Editing a nanobody against a DUF1652 protein

The surface this nanobody covers is part helix and part strand, with leucines and methionines set among charged and polar side chains. It belongs to a DUF1652 domain-containing protein from the Pseudomonas syringae group.

The target sequence: MYSKPDLQRILETAFSPSRCECVMAANDTFSVKLLNPESGDLQLYVTGMPLSELSTSRSIARLVLSLKEQRDLMGQMELSMKRLG

The starting nanobody: QVQLQESGGGLVQAGGSLRLSCAASGSIYLFVRLGWYRQAPGKQREFVAISVATLTDYAGSVKGRFTISRDNAKNTVYLQMNSLEPEDTAVYYCNVRRSSTDYWGQGTQVTVSA

This is the structural model for those sequences.
């Protein structure tokens, strides 16, 4: 079982080079905000995830992979929309 | 394996509104893409709306009238449909995608009368 400071450190290092702003809310949920480290532009923002997702290394890895996939897809969609626009 | 259950469809007069819900048996925030599609009789299934995290996009025919939203804590995806037209009559399907796998609901009928 990871402490909240350990969980925050794990998440913040998992998304390098993206800057991760991770917030543990009082209602046993957390949020993840990923930012471009140079421009500060938002890459991904997900809220309302239950802290139970962070209870094991397996569930943490699953979540990290999923959020990285979402970040990559958002980037592709934003590029596609710019080219169409 | 994820199960999706749509609800909120029905018969409505033109100009009216409906809100569709899609309850997921699993955590929707683990899916890279959430979406709504529709299929009218005799037509191919067509894109309506998608959500990737905070990014949303819509088919041109529904932009400004329909809004996709989500509640991660309730594992539910929504489609708010305003200013409905007879051309919106279709079976509406909820879709979620993880990696390369799509999951679909059973569909809910929306019928818009003139």
């Amino acid at each position: 079982m990871y402490s909240k400071p350990d969980l925050q450190r794990i998440l913040e290092t998992a998304f390098s080079p993206s800057r991760c702003e991770c917030v543990m809310a009082a209602n046993d949920t957390f949020s993840v905000k990923l930012l471009n480290p140079e421009s500060g532009d938002l890459q991904l923002y997900v809220t309302g995830m239950p802290l139970s997702e962070l209870s094991t290394s397996r569930s943490i890895a699953r979540l990290v992979l999923s959020l990285k996939e979402q970040r990559d897809l958002m980037g592709q969609m934003e590029l596609s929309m710019k080219r169409l626009g | 394996q994820v199960q999706l259950q749509e609800s909120g469809g029905g018969l409505v007069q033109a100009g009216g509104s409906l809100r569709l819900s899609c309850a997921a048996s699993g955590s929707i925030y683990l899916f890279v893409r959430l979406g709504w599609y529709r299929q009218a009789p005799g037509k191919q299934r067509e894109f309506v709306a998608i959500s990737v995290a905070t990014l949303t996009d819509y088919a041109g025919s529904v932009k400004g009238r329909f809004t996709i939203s989500r509640d991660n804590a309730k594992n539910t995806v929504y489609l708010q449909m305003n200013s409905l037209e007879p051309e919106d009559t279709a079976v509406y399907y909820c879709n979620v995608r993880r990696s390369s796998t799509d999951y679909w609901g059973q569909g809910t009928q929306v019928t818009v009368s003139a």

All structures and binding changes here are computed predictions, not observations. Residues are numbered sequentially along each chain, with no antibody scheme. Each mutant is built on the running best, initially the starting nanobody, and compared with it.

What is the effect of p.Phe31Tyr/p.Arg98Asn on binding? Favourable: predicted binding improves, and both edits carry forward. In CDR1, either ring only grazes the target's Ser66 and Gln70. In CDR3, arginine brushes the target's Arg62, while asparagine makes no lasting contact. Removing a like charge may help, but neither edit is tested alone. The gain comes despite binder residues Ile50 and Ser99 losing, respectively, packing on Met77 and a backbone hydrogen bond to Glu69.

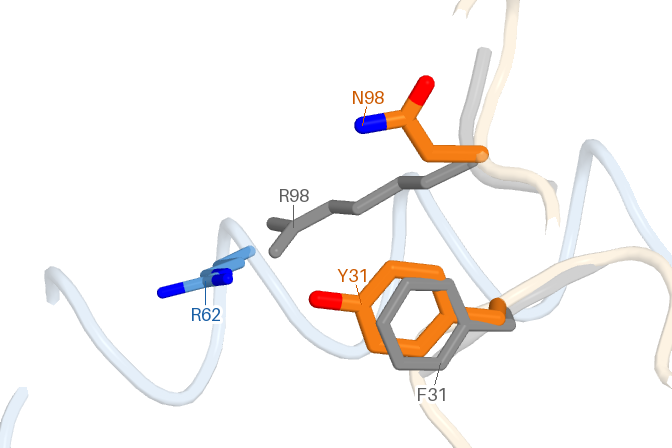
The p.Phe31Tyr/p.Arg98Asn edits near target Arg62, with old side chains gray, new ones orange and target residues blue. Only one of the repeated predictions is pictured each time, with dashes for its possible hydrogen bonds; the text counts only contacts that most of the models share.

In which direction does p.Leu30Arg push binding? Downward, in the prediction. This CDR1 leucine rests against the target's Arg62 and Leu63. Arginine gains a salt bridge to Glu53 but gives up Leu63 and brings positive charge close to Arg62, probably a poor trade. The binder's Leu55 also loses the target's Met81.

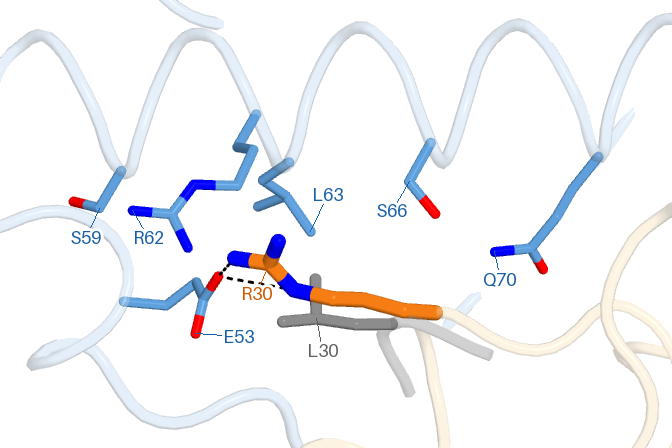
The p.Leu30Arg edit with target Glu53, Arg62, Leu63 and Ser66.

How does p.Tyr29Phe/p.Tyr31His alter recognition of the target? Predicted recognition worsens. Tyr29, in CDR1, packs against the target's Met49, Pro50, Glu53 and Leu63, hydrogen-bonds to Glu53, and bonds through its backbone to Gln70. Phenylalanine lacks the hydroxyl, but the mutant cannot be placed reliably, and either edit could be responsible.

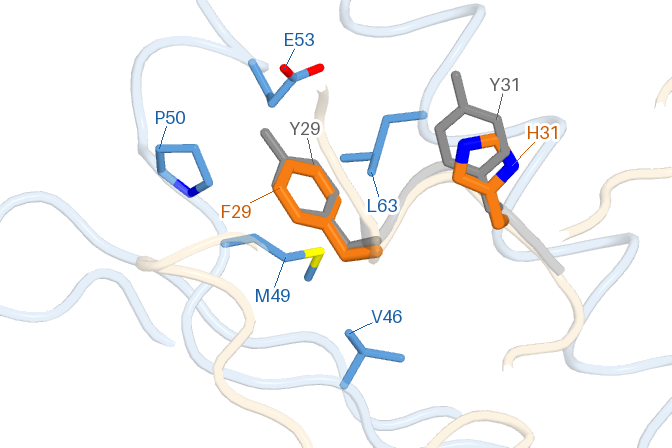
The p.Tyr29Phe/p.Tyr31His edits with target Met49, Pro50, Glu53 and Leu63.

Is p.Ile50Met affinity-enhancing, affinity-reducing or neutral? It is predicted to enhance affinity, and joins the running best. In CDR2, isoleucine now hardly reaches the target's Met77. Methionine packs against it, plausibly because its unbranched chain is longer and more flexible.

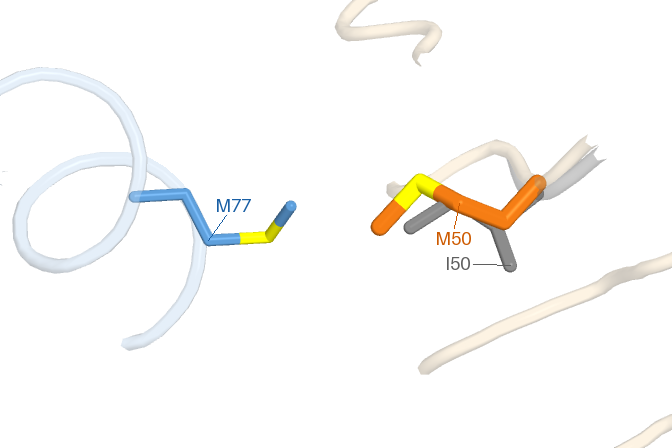
The p.Ile50Met edit with target Met77.

Does binding get better or worse with p.Tyr29Pro/p.Tyr31Thr? Much worse, the model predicts. Both aromatic rings go, including the one lying against the target's Met49 and Pro50, and proline constrains the loop's backbone. No dependable pose emerges, so the new contacts and each edit's share of the damage are unknown.

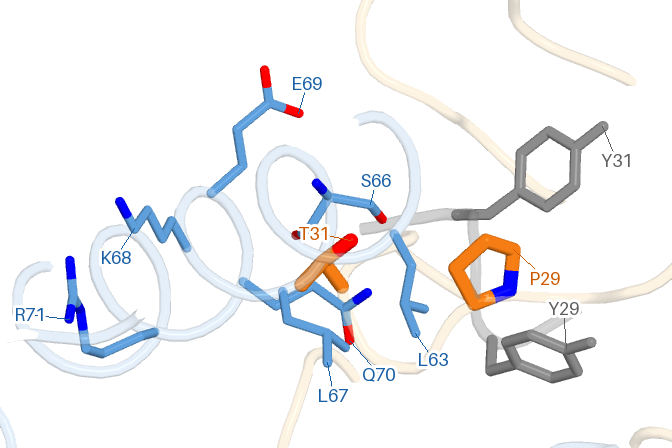
The p.Tyr29Pro/p.Tyr31Thr mutant laid onto the earlier design's pose, near target Leu63, Ser66 and Gln70.

What effect does p.Thr54Gln have? A favourable one on predicted binding, and the edit stays. This CDR2 threonine only skims the target's Tyr45 and Met74. Glutamine packs against both, adds Leu42 and Leu44, and hydrogen-bonds to the backbone of Tyr45, while the binder's Ala53 settles onto Leu44. A long side chain with an amide tip seems well suited to reaching this strand.

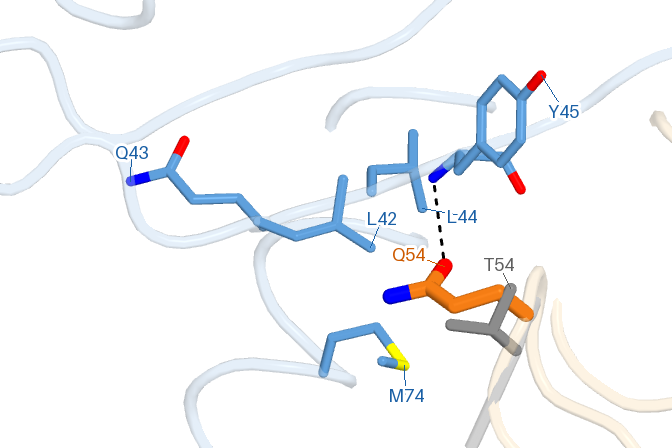
The p.Thr54Gln edit with target Leu42, Leu44, Tyr45 and Met74.

Which way does p.Tyr31His/p.Ala53Gly move binding? Down, as modelled. Histidine keeps tyrosine's faint contact with the target's Ser66 and Gln70. Glycine removes the methyl group resting on Leu44, and the binder's Gln54 stops packing against Tyr45. Looser strand contact is a plausible cause, though histidine may contribute.

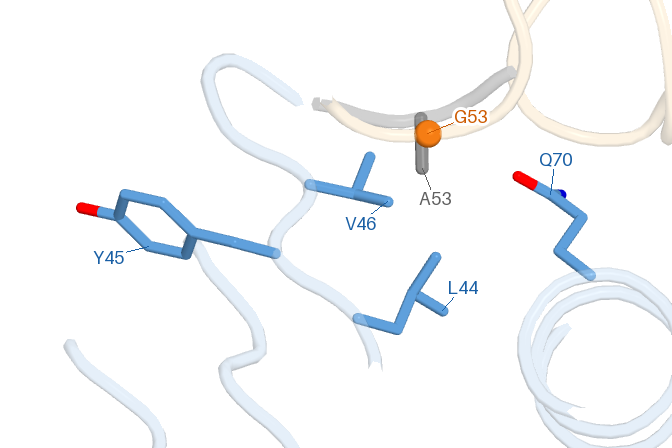
The p.Ala53Gly edit with target Leu44, Tyr45, Val46 and Gln70.

How does p.Leu55Phe change recognition? Predicted recognition is about the same, so leucine stays. Both side chains lie against the target's Met74 and Met77 from CDR2, although the binder's Gln54 loses Met74 in the mutant. The extra hydrophobic bulk appears to buy nothing.

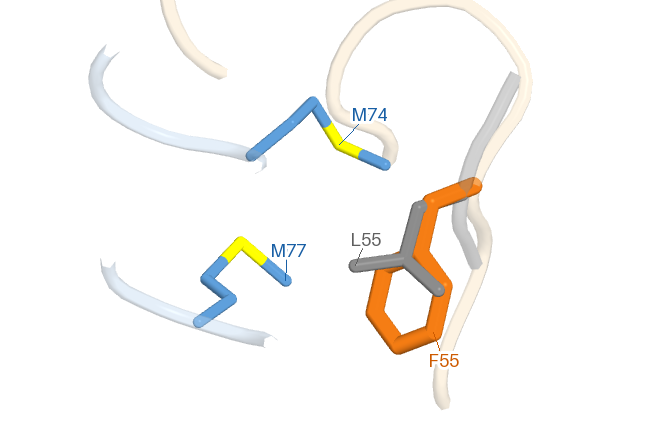
The p.Leu55Phe edit with target Met74 and Met77.

Does p.Ser27Thr enhance affinity, reduce it or leave it alone? It reduces computed affinity. Serine and threonine both make only glancing contact with the target's Glu53 from CDR1, so the contacts do not explain the loss.

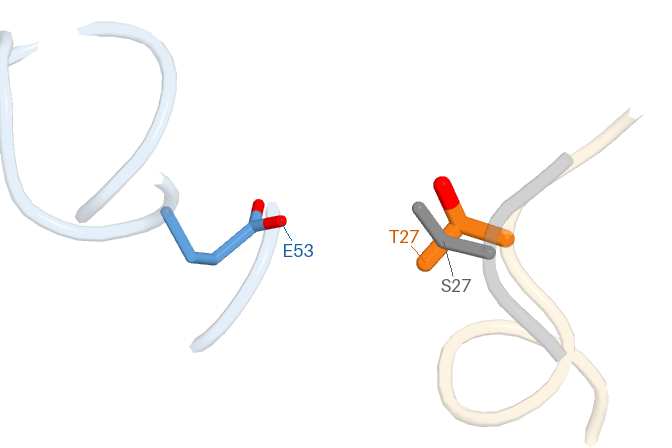
The p.Ser27Thr edit with target Glu53.

Is binding better or worse with p.Tyr29Gly? Far worse, by prediction. The backbone hydrogen bond to the target's Gln70 survives, but all the side-chain packing goes, along with the bond to Glu53. The backbone alone apparently cannot stand in for the tyrosine.

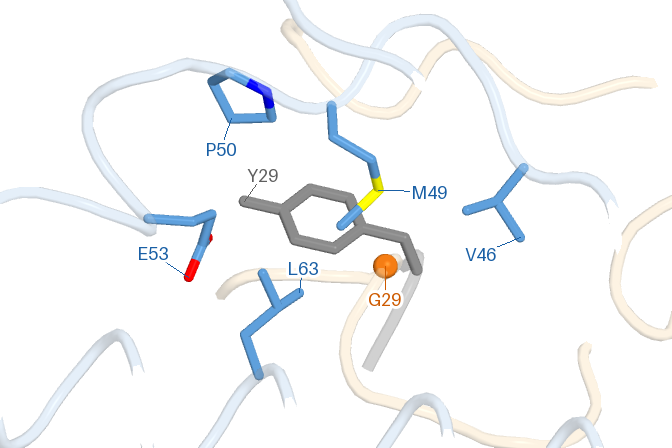
The p.Tyr29Gly edit with target Met49, Pro50, Glu53 and Leu63.

What does p.Val52Ala do to binding? The predicted effect is favourable, and alanine enters the running best. In CDR2, valine packs against the target's Leu73, Met74 and Met77. Alanine keeps only Met77, and the binder's Met50 loses its own packing there. Relief of crowding is conceivable, but the contacts do not account for the gain.

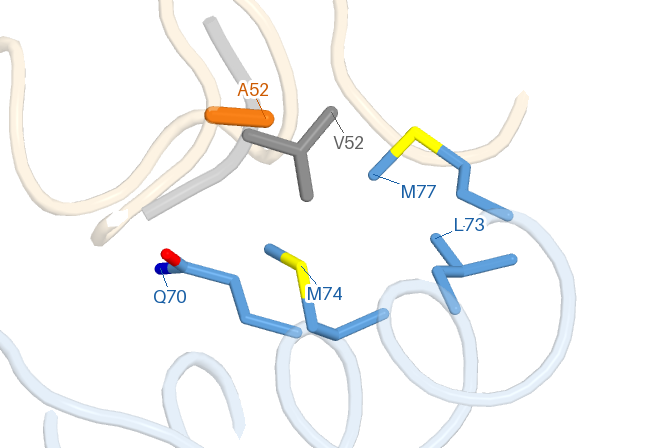
The p.Val52Ala edit with target Leu73, Met74 and Met77.

In which direction does p.Tyr29Arg push binding? Sharply downward, in the model. Arginine could in principle pair with the target's Glu53, but it is probably a poor substitute for a ring among Met49, Pro50 and Leu63. The pose is too uncertain to say what it touches.

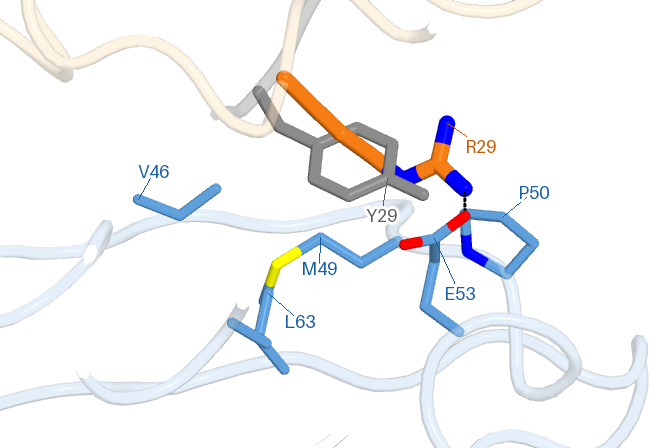
The p.Tyr29Arg edit with target Met49, Pro50, Glu53 and Leu63.

How does p.Leu30Ser affect recognition? Predicted recognition worsens greatly. Serine retains leucine's backbone hydrogen bond to the target's Ser66 but packs against neither Arg62 nor Leu63. It seems too short and polar to cover this part of the helix.

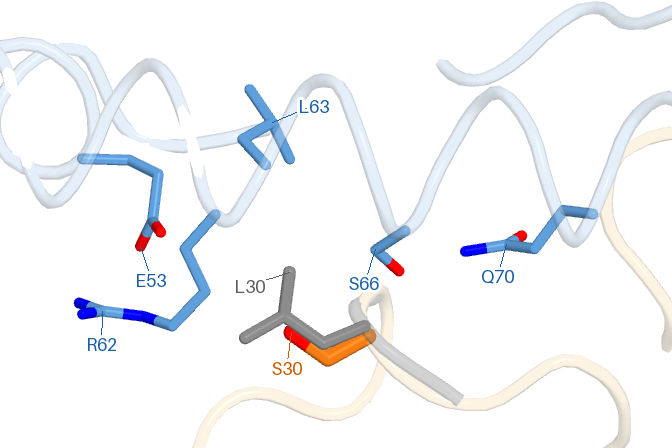
The p.Leu30Ser edit with target Arg62, Leu63 and Ser66.

Is p.Ser99Leu enhancing, reducing or neutral for affinity? Roughly neutral, as computed, and serine stays. In the running best this CDR3 serine hydrogen-bonds to the target's Glu69. Leucine packs against that residue instead, apparently an even exchange.

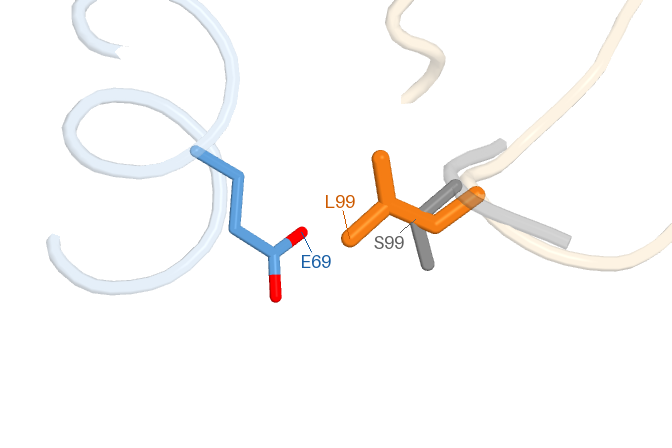
The p.Ser99Leu edit with target Glu69.

Does binding get worse or better with p.Leu30Met? Most likely neither, the prediction says, so leucine remains. Methionine preserves the packing on the target's Arg62 and Leu63 and the backbone bond to Ser66, and also reaches Glu53. Unlike arginine and serine, it keeps Leu63 covered, which may be what matters.

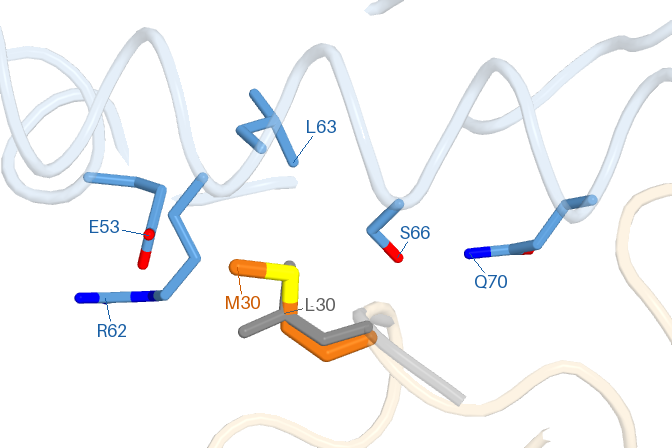
The p.Leu30Met edit with target Glu53, Arg62, Leu63 and Ser66.

What is the effect of p.Val32Asn? Neutral: predicted binding is essentially unaltered, and valine is retained. This CDR1 valine lies against the target's Gln70 and Leu73, whereas asparagine lies against Glu69 and Leu73. The mixed polar and hydrophobic surroundings seem to accept either.

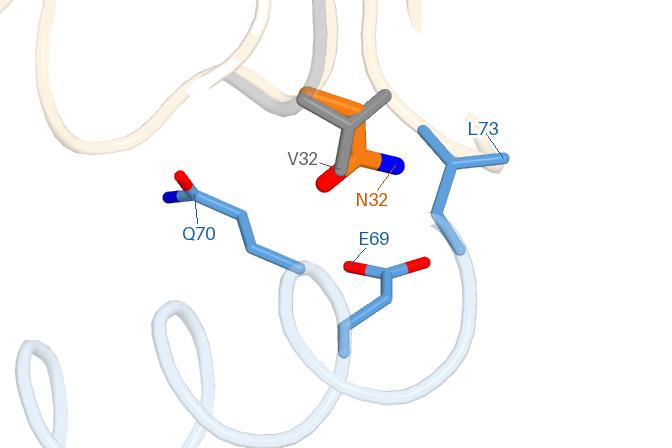
The p.Val32Asn edit with target Glu69, Gln70 and Leu73.

Which way does p.Tyr29Met send binding? Steeply downward, as predicted. Methionine still packs against the target's Met49, Glu53 and Leu63 and keeps the backbone bond to Gln70, but loses Pro50 and the hydrogen bond to Glu53. The binder's Ser27 picks up a bond to Glu53, while its framework Ala73 loses a backbone bond to Gly48. Hydrophobicity alone seems insufficient here.

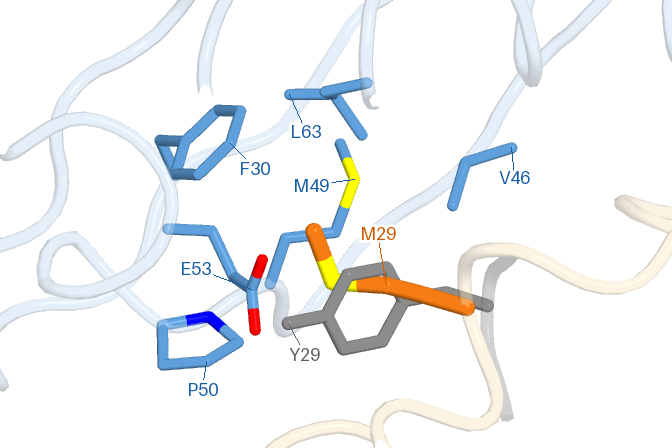
The p.Tyr29Met edit with target Met49, Pro50, Glu53 and Leu63.

How does p.Tyr31Leu alter recognition? Modelled recognition worsens. Tyrosine just brushes the target's Ser66 and Gln70, and leucine only Gln70. Such faint contacts explain little, though the ring might help shape CDR1.

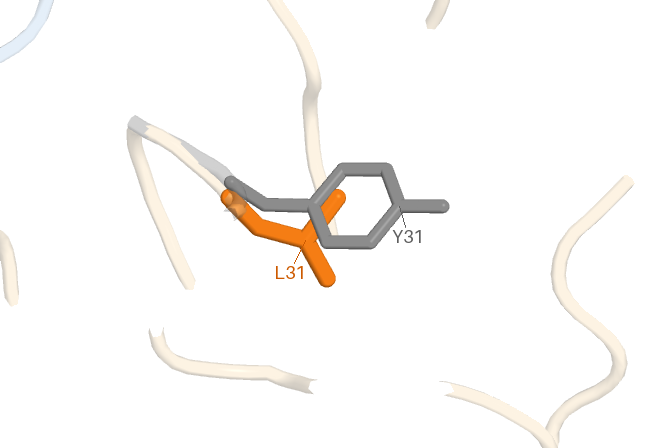
The p.Tyr31Leu edit, with no target residue close enough to be drawn.

The best design overall carries p.Phe31Tyr/p.Ile50Met/p.Val52Ala/p.Thr54Gln/p.Arg98Asn. It is predicted to bind far better than the starting nanobody, with a confidently modelled interface.

Its sequence: QVQLQESGGGLVQAGGSLRLSCAASGSIYLYVRLGWYRQAPGKQREFVAMSAAQLTDYAGSVKGRFTISRDNAKNTVYLQMNSLEPEDTAVYYCNVRNSSTDYWGQGTQVTVSA

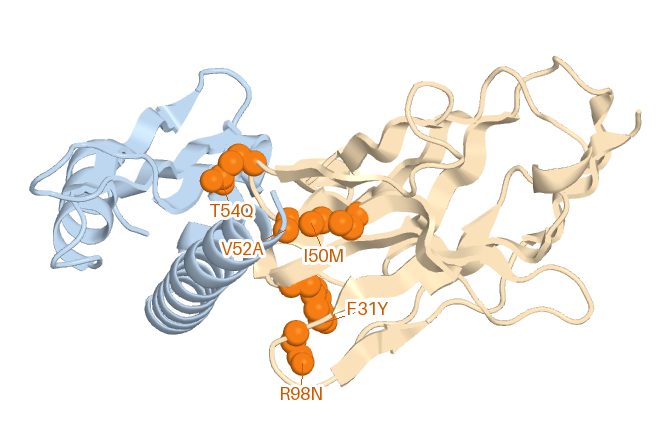
The whole final complex, with the target pale blue, the binder pale orange and side chains that differ from the start as orange spheres.

The predictions favor a binder anchored by CDR1. Position 29 wants tyrosine, with its ring against the target's Met49, Pro50 and Leu63 and a hydrogen bond to Glu53. Position 30 wants a sizeable hydrophobic side chain, leucine or methionine, over the target's Arg62 and Leu63. Tyr31 and Ser27 are worth keeping in the binder despite their slight contact.

In CDR2, the predictions favor glutamine at 54 to reach the target's strand, alanines at 52 and 53 against Met77 and Leu44, and leucine or phenylalanine at 55 against Met74. Methionine is the preferred residue at 50, although its packing does not persist. The binder's framework Asn72 and Ala73 add hydrogen bonds to the backbone of the target's Thr47 and Gly48, and positions 32 and 99 tolerate both the polar and hydrophobic options tried. The changes to avoid are replacing Tyr29, making position 30 small and polar, and, probably, placing positive charge beside the target's Arg62.